Researcher: The target is an acyltransferase from Deinococcus: MSRVKFLAAQRLIAQLPATRMFEQKRQLLRWAGVQVGGGTRIHSGAHFDTAHVVLGEDIWIGGGVFIGGNPGAPVVIEDNVDIAPRVMIITGSHEVGGATRRAGPGFSKGVTIGRGSWLGAGSLVMPGVTLGPGSIVAAGSVVTKDVPPNSLVAGVPARLVRALEE

The starting nanobody, numbered sequentially along its chain, is: QVQLVETGGGLVQAGGSLRLSCATSGFTFDYYRMGWYRQAPGKERELVASIYWNGFIEYADSVKGRFTISRDNAKNTISLEMNSLKPDDTAVYYCNIRDLTKLGKENWGQGTQVTVSS

Predicted starting complex, target first:
């Protein structure tokens, strides 16, 4: 039942103006079982793979963003986070298997994006990552490990570039 | 039910130190943030320091370098060591735990008064 609501909500959101009617978008997500805080603005082109997402307050989610989530492995995005276009946050992956099939047993691990953080355009956050509050992921980076608070990371795989002022 | 009990508040002279403790019980959250907030008379409650389930720590600008948050998982306590106290630090200090997977519900202690005299 909630899956039908969720699919309907996403189709309805996709029909709304890209950068307007944000309250209606929030209400559609809530109807579909997604927790969404006040002030959060969602581009109509953003995609939620499941309802296992918790969005805090005053978030921006750009167009072409993909946000995963699984039972027991949610995506949590805290207040004041900015997610630039085409960012990917995934919670599912595979263990490395043998030569006959490298995608081995599947697993899911949640992702947490700490408050005030900024994810640059086209970046990817891998399963199990916690991005500490106040941190920046440079555009195009692939984050494979936890990022401490107030840190700028960049690259593939992402590495610490410098600490940021608290 | 989640229970949070603060201890360690009191009256202290400017420049002095206090250590607050918060005994925690009754929670099973996988994704959480614990910490200390404070509220001075006529002001809004503000973050002082927090610690995430994975050990990440956050401080308010006004307390950096003077306050230290720590956690003892064996005793289910979090502590706030407050040094170089200023009159502006006078407030009721609250322990808090937030399940990051649930919006709108916070778990608060009863608060402990800290008064810093000039």
């Amino acid at each position: 039942m909630s899956r039908v609501k969720f699919l309907a909500a996403q189709r309805l959101i996709a029909q709304l103006p890209a950068t307007r009617m944000f309250e209606q978008k929030r209400q559609l997500l809530r109807w579909a079982g997604v927790q969404v805080g006040g002030g959060t603005r969602i581009h109509s082109g953003a995609h939620f793979d499941t309802a296992h997402v918790v969005l805090g307050e005053d978030i921006w989610i750009g167009g072409g963003v993909f946000i995963g989530g699984n039972p027991g492995a949610p995506v949590v995005i805290e207040d004041n986070v900015d997610i630039a276009p085409r960012v990917m946050i995934i919670t599912g992956s595979h263990e490395v298997g043998g030569a006959t099939r490298r995608a081995g047993p599947g697993f899911s691990k949640g992702v947490t994006i700490g408050r005030g953080s900024w994810l640059g355009a086209g970046s990817l956050v891998m399963p199990g990552v916690t991005l500490g509050p106040g941190s920046i992921v440079a555009a195009g980076s692939v984050v494979t490990k936890d990022v401490p608070p107030n840190s700028l990371v960049a690259g593939v795989p992402a590495r610490l570039v410098r600490a940021l002022e608290e | 039910q989640v229970q949070l009990v603060e201890t360690g508040g009191g009256l202290v002279q400017a420049g002095g130190s206090l250590r607050l403790s918060c005994a925690t019980s009754g929670f099973t959250f996988d994704y959480y943030r614990m910490g200390w907030y404070r509220q001075a008379p006529g002001k809004e409650r503000e973050l002082v320091a927090s610690i995430y389930w994975n050990g990440f720590i956050e401080y308010a600008d006004s307390v950096k370098g003077r306050f230290t948050i720590s956690r003892d998982n064996a005793k289910n306590t979090i502590s706030l060591e407050m040094n170089s106290l200023k009159p502006d630090d006078t407030a009721v200090y609250y322990c808090n735990i937030r399940d990051l997977t649930k919006l709108g519900k916070e778990n608060w202690g009863q608060g402990t008064q800290v008064t810093v005299s000039s």

Modeller: All the structures and binding outcomes here are computed predictions, not measurements.

Researcher: What does R33D do in the binder's CDR1?

Modeller: It underperforms the starting design, our first baseline, by a wide margin in silico. R33 forms a salt bridge with target E78 and rests against target R115 despite their shared charge. With aspartate, the model finds no reliable binding position. Placing a negative charge beside E78 probably turns attraction into repulsion.

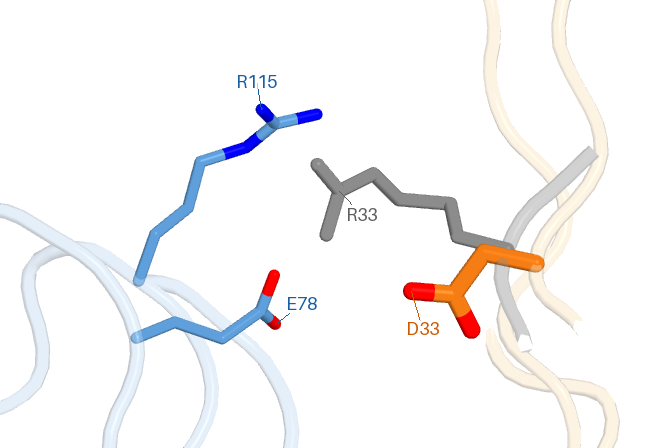
R33D near target E78 and R115, with the old side chain gray, the new one orange and target residues blue. Each close-up shows one of several predicted models, with close polar atoms joined by dashes; some don't hold up in repeat predictions, and the text doesn't count them.

Researcher: How about F56L/L100F, in CDR2 and CDR3?

Modeller: That candidate is far less likely to bind, by the model. F56 lies across target T130, G132, V147, P148 and P149, while L100 sits against target E78. After the swap, no dependable complex emerges. Leucine may cover too little of that patch, or phenylalanine may crowd position 100, but the two effects can't be separated.

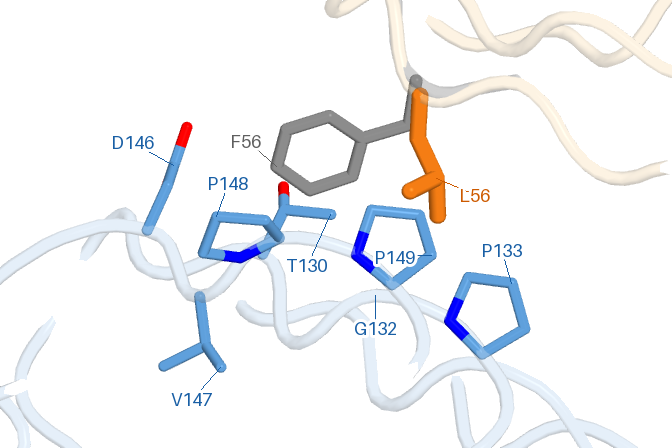
F56L beside target T130, G132, V147, P148 and P149.

Researcher: And F29S/R33K, both in CDR1?

Modeller: It outperforms the baseline in silico, so both edits carry forward. Position 29 has no consistent target contact before or after. Lysine keeps the positive charge at 33, but loses arginine's contacts with target E78 and R115.

Nearby, binder Y31 gains a hydrogen bond to the backbone of target G72 and packing against G110. Binder Y52 trades packing on target E78 and P133 for T130, and binder W53 stops packing against T112. The loops seem to settle differently, though neither edit can be credited alone.

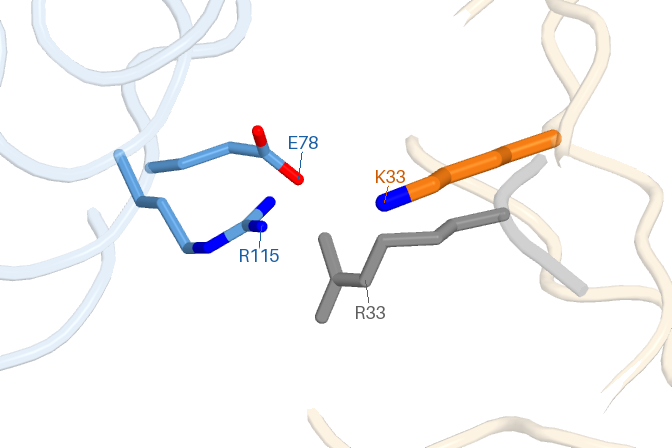
R33K near target E78 and R115.

Researcher: What happens with Y52W/K102D?

Modeller: By the model, binding becomes much less likely. Y52 in CDR2 leans on target T130, and K102 in CDR3 only grazes target Q35. The candidate has no trustworthy placement. Tryptophan could be too bulky, or the charge reversal could disturb CDR3, and either might be enough.

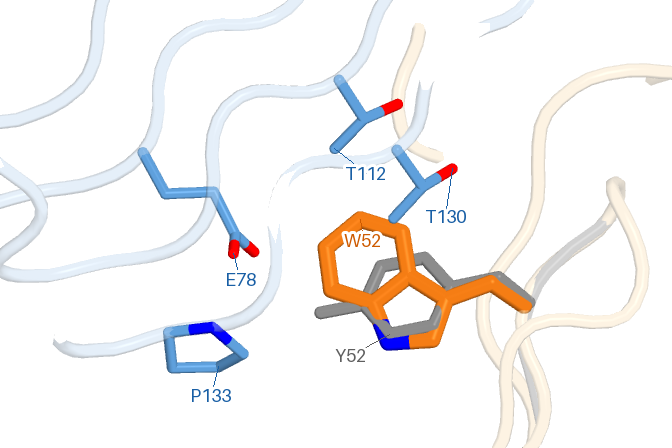
Y52W among target E78, T112, T130 and P133.

Researcher: How does K33F/Y52R compare?

Modeller: It underperforms heavily in silico. K33 has no lasting contact in the baseline, Y52 rests on target T130, and the model can't place the edited binder with confidence. The pair removes a positive charge near target E78 and replaces an aromatic ring with a flexible, charged chain. Which matters more is unclear.

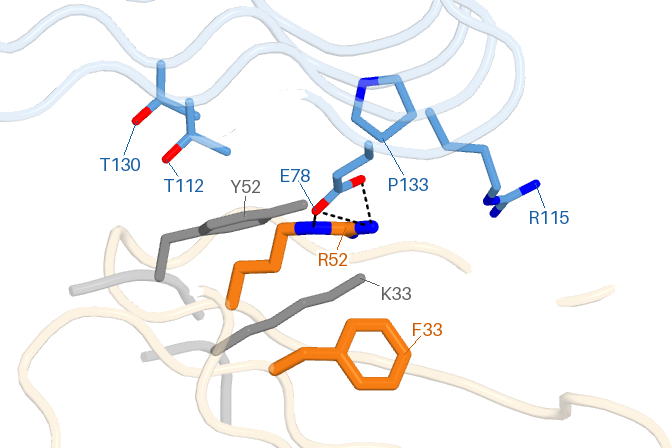
K33F/Y52R with target E78, T112, R115, T130 and P133.

Researcher: What about L100P in CDR3?

Modeller: That is far less likely to bind, by the model. In this baseline, L100 makes a hydrophobic contact with V76 on a target strand. With proline, no convincing complex forms. Proline has less reach and restricts the backbone, so it may both give up that contact and bend the loop.

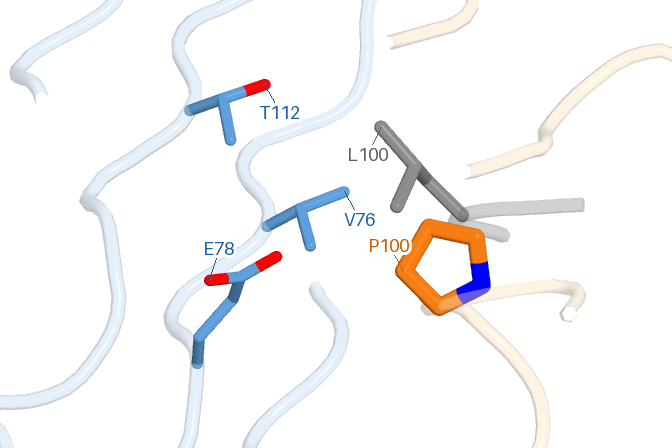
L100P near target V76, E78 and T112.

Researcher: How does Y31P/T101D fare?

Modeller: In silico, it underperforms badly. Y31 in CDR1 hydrogen bonds to the backbones of target G72 and G110 and lies against A73, P74 and G110. T101 in CDR3 makes a backbone hydrogen bond to target Q35. The candidate's binding position is unresolved. Proline can't reproduce tyrosine's side-chain bonds, while aspartate could keep a backbone bond but adds a charge. Either may be responsible.

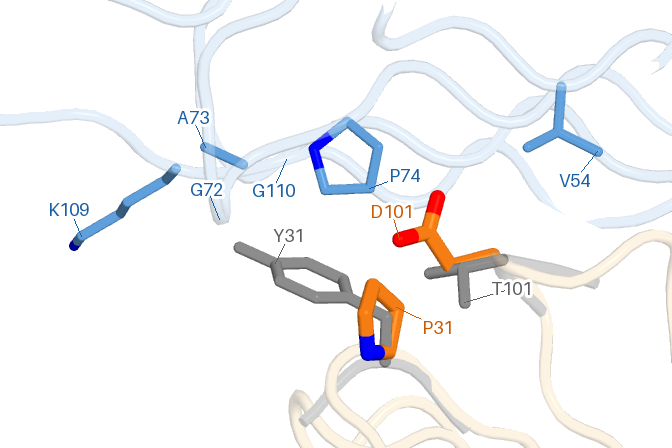
Y31P/T101D with target V54, G72, A73, P74 and G110.

Researcher: And Y31V by itself?

Modeller: The model makes it much less likely to bind. Valine lacks the ring that covers target A73 and P74 and the hydroxyl that can reach the glycine backbones, and no reliable complex is predicted. This single edit suggests that hydrophobic character isn't enough at 31, and that reach and hydrogen bonding probably count too.

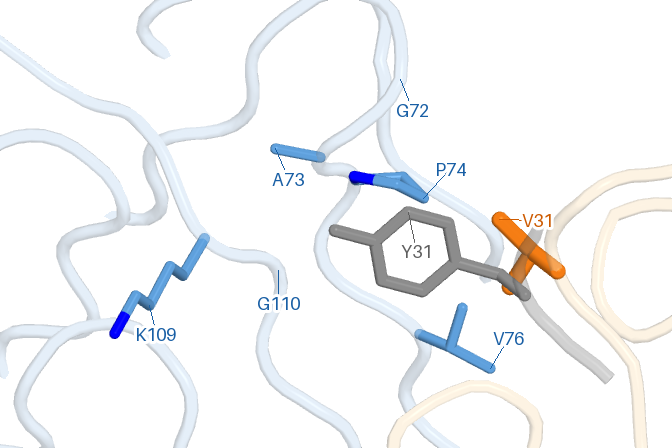
Y31V beside target G72, A73, P74 and G110.

Researcher: What does W53Y do in CDR2?

Modeller: This candidate outperforms the baseline in silico and replaces it. W53 rests on target G110 and G128 and hydrogen bonds to T112. Y53 only brushes G110, V111 and T112, and binder N54 loses a hydrogen bond to target D146. The contacts don't explain the gain, although a smaller ring may be easier to accommodate.

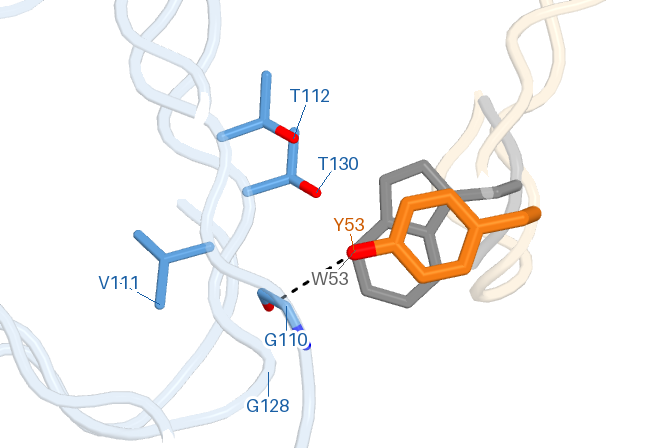
W53Y near target G110, V111, T112 and G128.

Researcher: What about K102T in CDR3?

Modeller: It is far less likely to bind, by the model. K102 makes only glancing contact with target Q35, yet threonine leaves the binder without a dependable placement. So light a contact doesn't account for that. Lysine's charge or its influence on loop shape may matter.

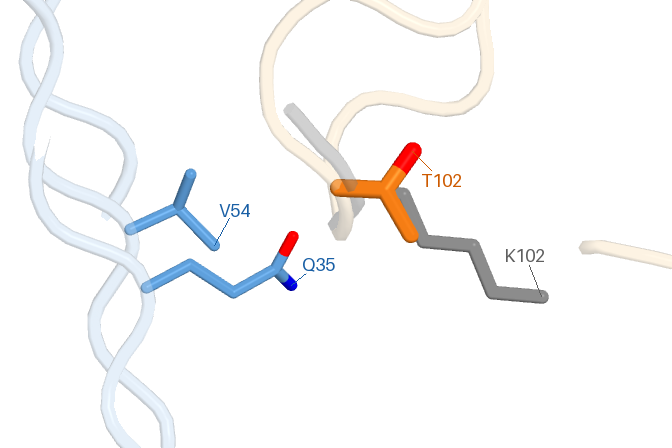
K102T near target Q35 and V54.

Researcher: How does F56R/L103D turn out?

Modeller: It underperforms the baseline by a long way in silico. F56 covers target T130, G132, D146, V147 and P148. L103 in CDR3 nestles against target Q35, V36, V54 and L55, with a backbone hydrogen bond to Q35. No credible complex remains. Both edits put charges on largely nonpolar surfaces, where shedding water is probably costly, but neither is tested alone.

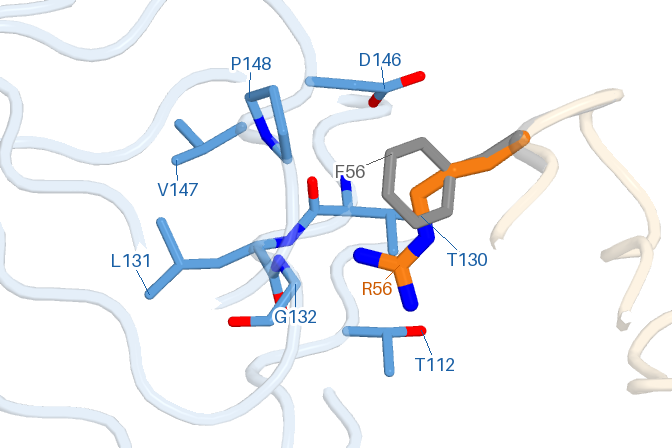
F56R beside target T130, G132, D146, V147 and P148.

Researcher: And E58D/T101V?

Modeller: Binding is again much less likely, by the model. E58 in CDR2 rests against target P133, while T101 touches target P74 and bonds through its backbone to Q35. The model can't settle on a placement for the candidate. Aspartate shortens the reach at 58 and valine removes the hydroxyl at 101, and either loss could matter.

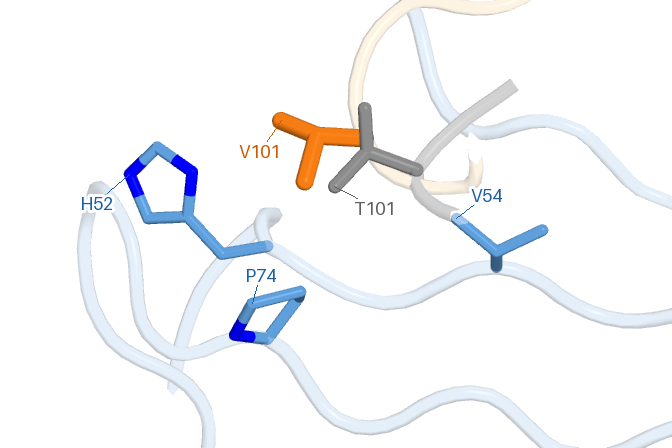
T101V near target H52, V54 and P74.

Researcher: What comes of F56M?

Modeller: It outperforms the baseline in silico and is carried forward. Methionine keeps phenylalanine's contacts with target T130, G132 and D146, gives up V147 and P148, and reaches P149. Binder K33 now forms a salt bridge with target E78, and binder Y52 hydrogen bonds to E78 and packs against T112. A flexible, nonpolar chain may fill this patch while letting its neighbours sit more favourably.

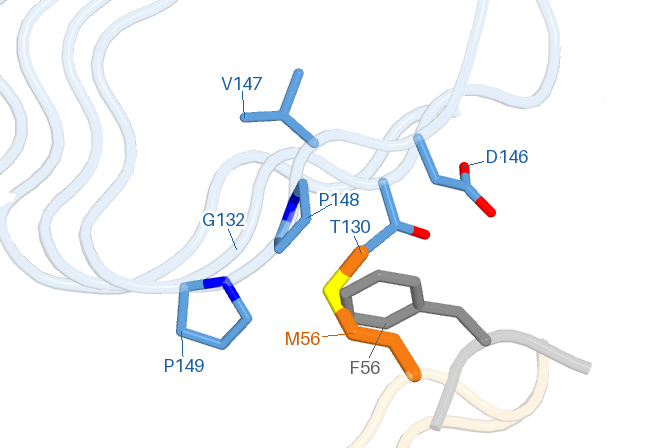
F56M among target T130, G132, D146, V147, P148 and P149.

Researcher: How about K102L?

Modeller: By the model, it is far less likely to bind. K102 still just skims target Q35, and with leucine no reliable complex appears. Neither a small polar residue nor a hydrophobic one stands in for lysine, which points to its charge or flexibility, though the contacts leave the reason open.

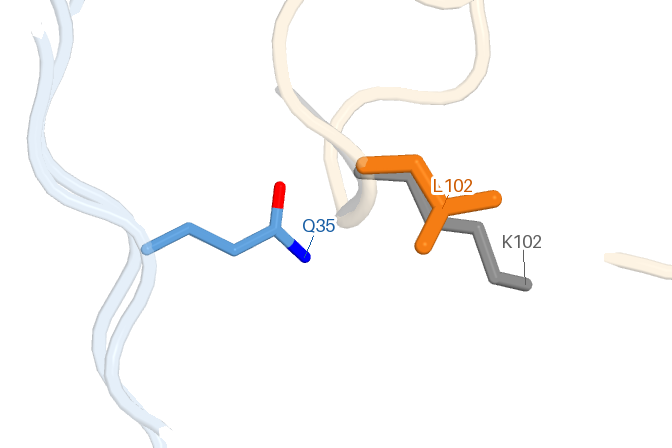
K102L beside target Q35.

Researcher: What does N54T do in CDR2?

Modeller: It performs about the same in silico, so the baseline keeps asparagine. N54 hydrogen bonds to target T130 and D146 in this baseline. Threonine preserves both bonds and adds packing against T130, while binder Y53 loses its packing on T112. Either small polar side chain seems able to do the job.

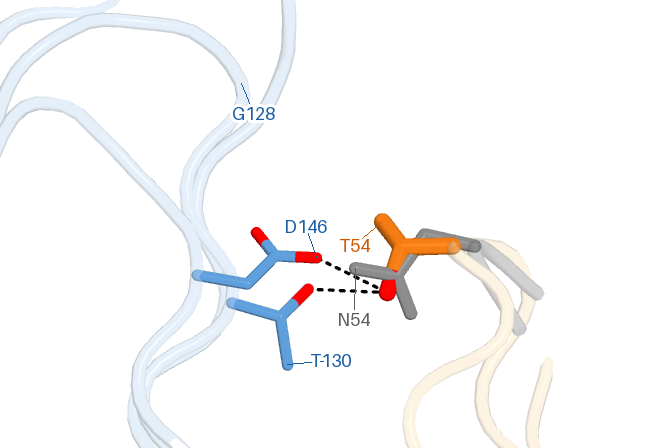
N54T near target G128, T130 and D146.

Researcher: Which design comes out best overall?

Modeller: The one carrying F29S/R33K/W53Y/F56M. It far outperforms the start in silico and has a confidently predicted interface. Its sequence is: QVQLVETGGGLVQAGGSLRLSCATSGFTSDYYKMGWYRQAPGKERELVASIYYNGMIEYADSVKGRFTISRDNAKNTISLEMNSLKPDDTAVYYCNIRDLTKLGKENWGQGTQVTVSS

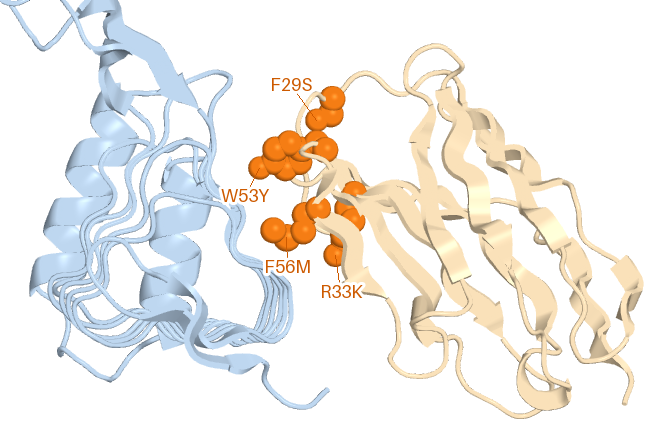
The whole final complex, with the target pale blue, the binder pale orange and side chains that differ from the start shown as orange spheres.

Researcher: What does this target want from a binder?

Modeller: In CDR1, the predictions favor tyrosine at 31, covering target A73 and P74 and bonding to the G72 and G110 backbones. They also favor a positive charge at 33. In the final model, target E78 forms salt bridges with binder K33 and R98 and a hydrogen bond with Y52.

In CDR2, they favor tyrosines at 52 and 53 against target T112, a small hydrogen-bonding residue at 54 for T130 and D146, and methionine over phenylalanine at 56. Binder E58 pairs with target R115. In CDR3, L100 and L103 supply hydrophobic contact with target V76 and with V36, V54 and L55 respectively, while the backbone at 101 and 103 holds Q35.

The predictions argue against aspartate at 33, valine at 31, proline at 100 and replacing K102, however slight its contact looks. Charges at 56 and 103 and larger residues at 52 also look risky, but that evidence comes only from paired edits.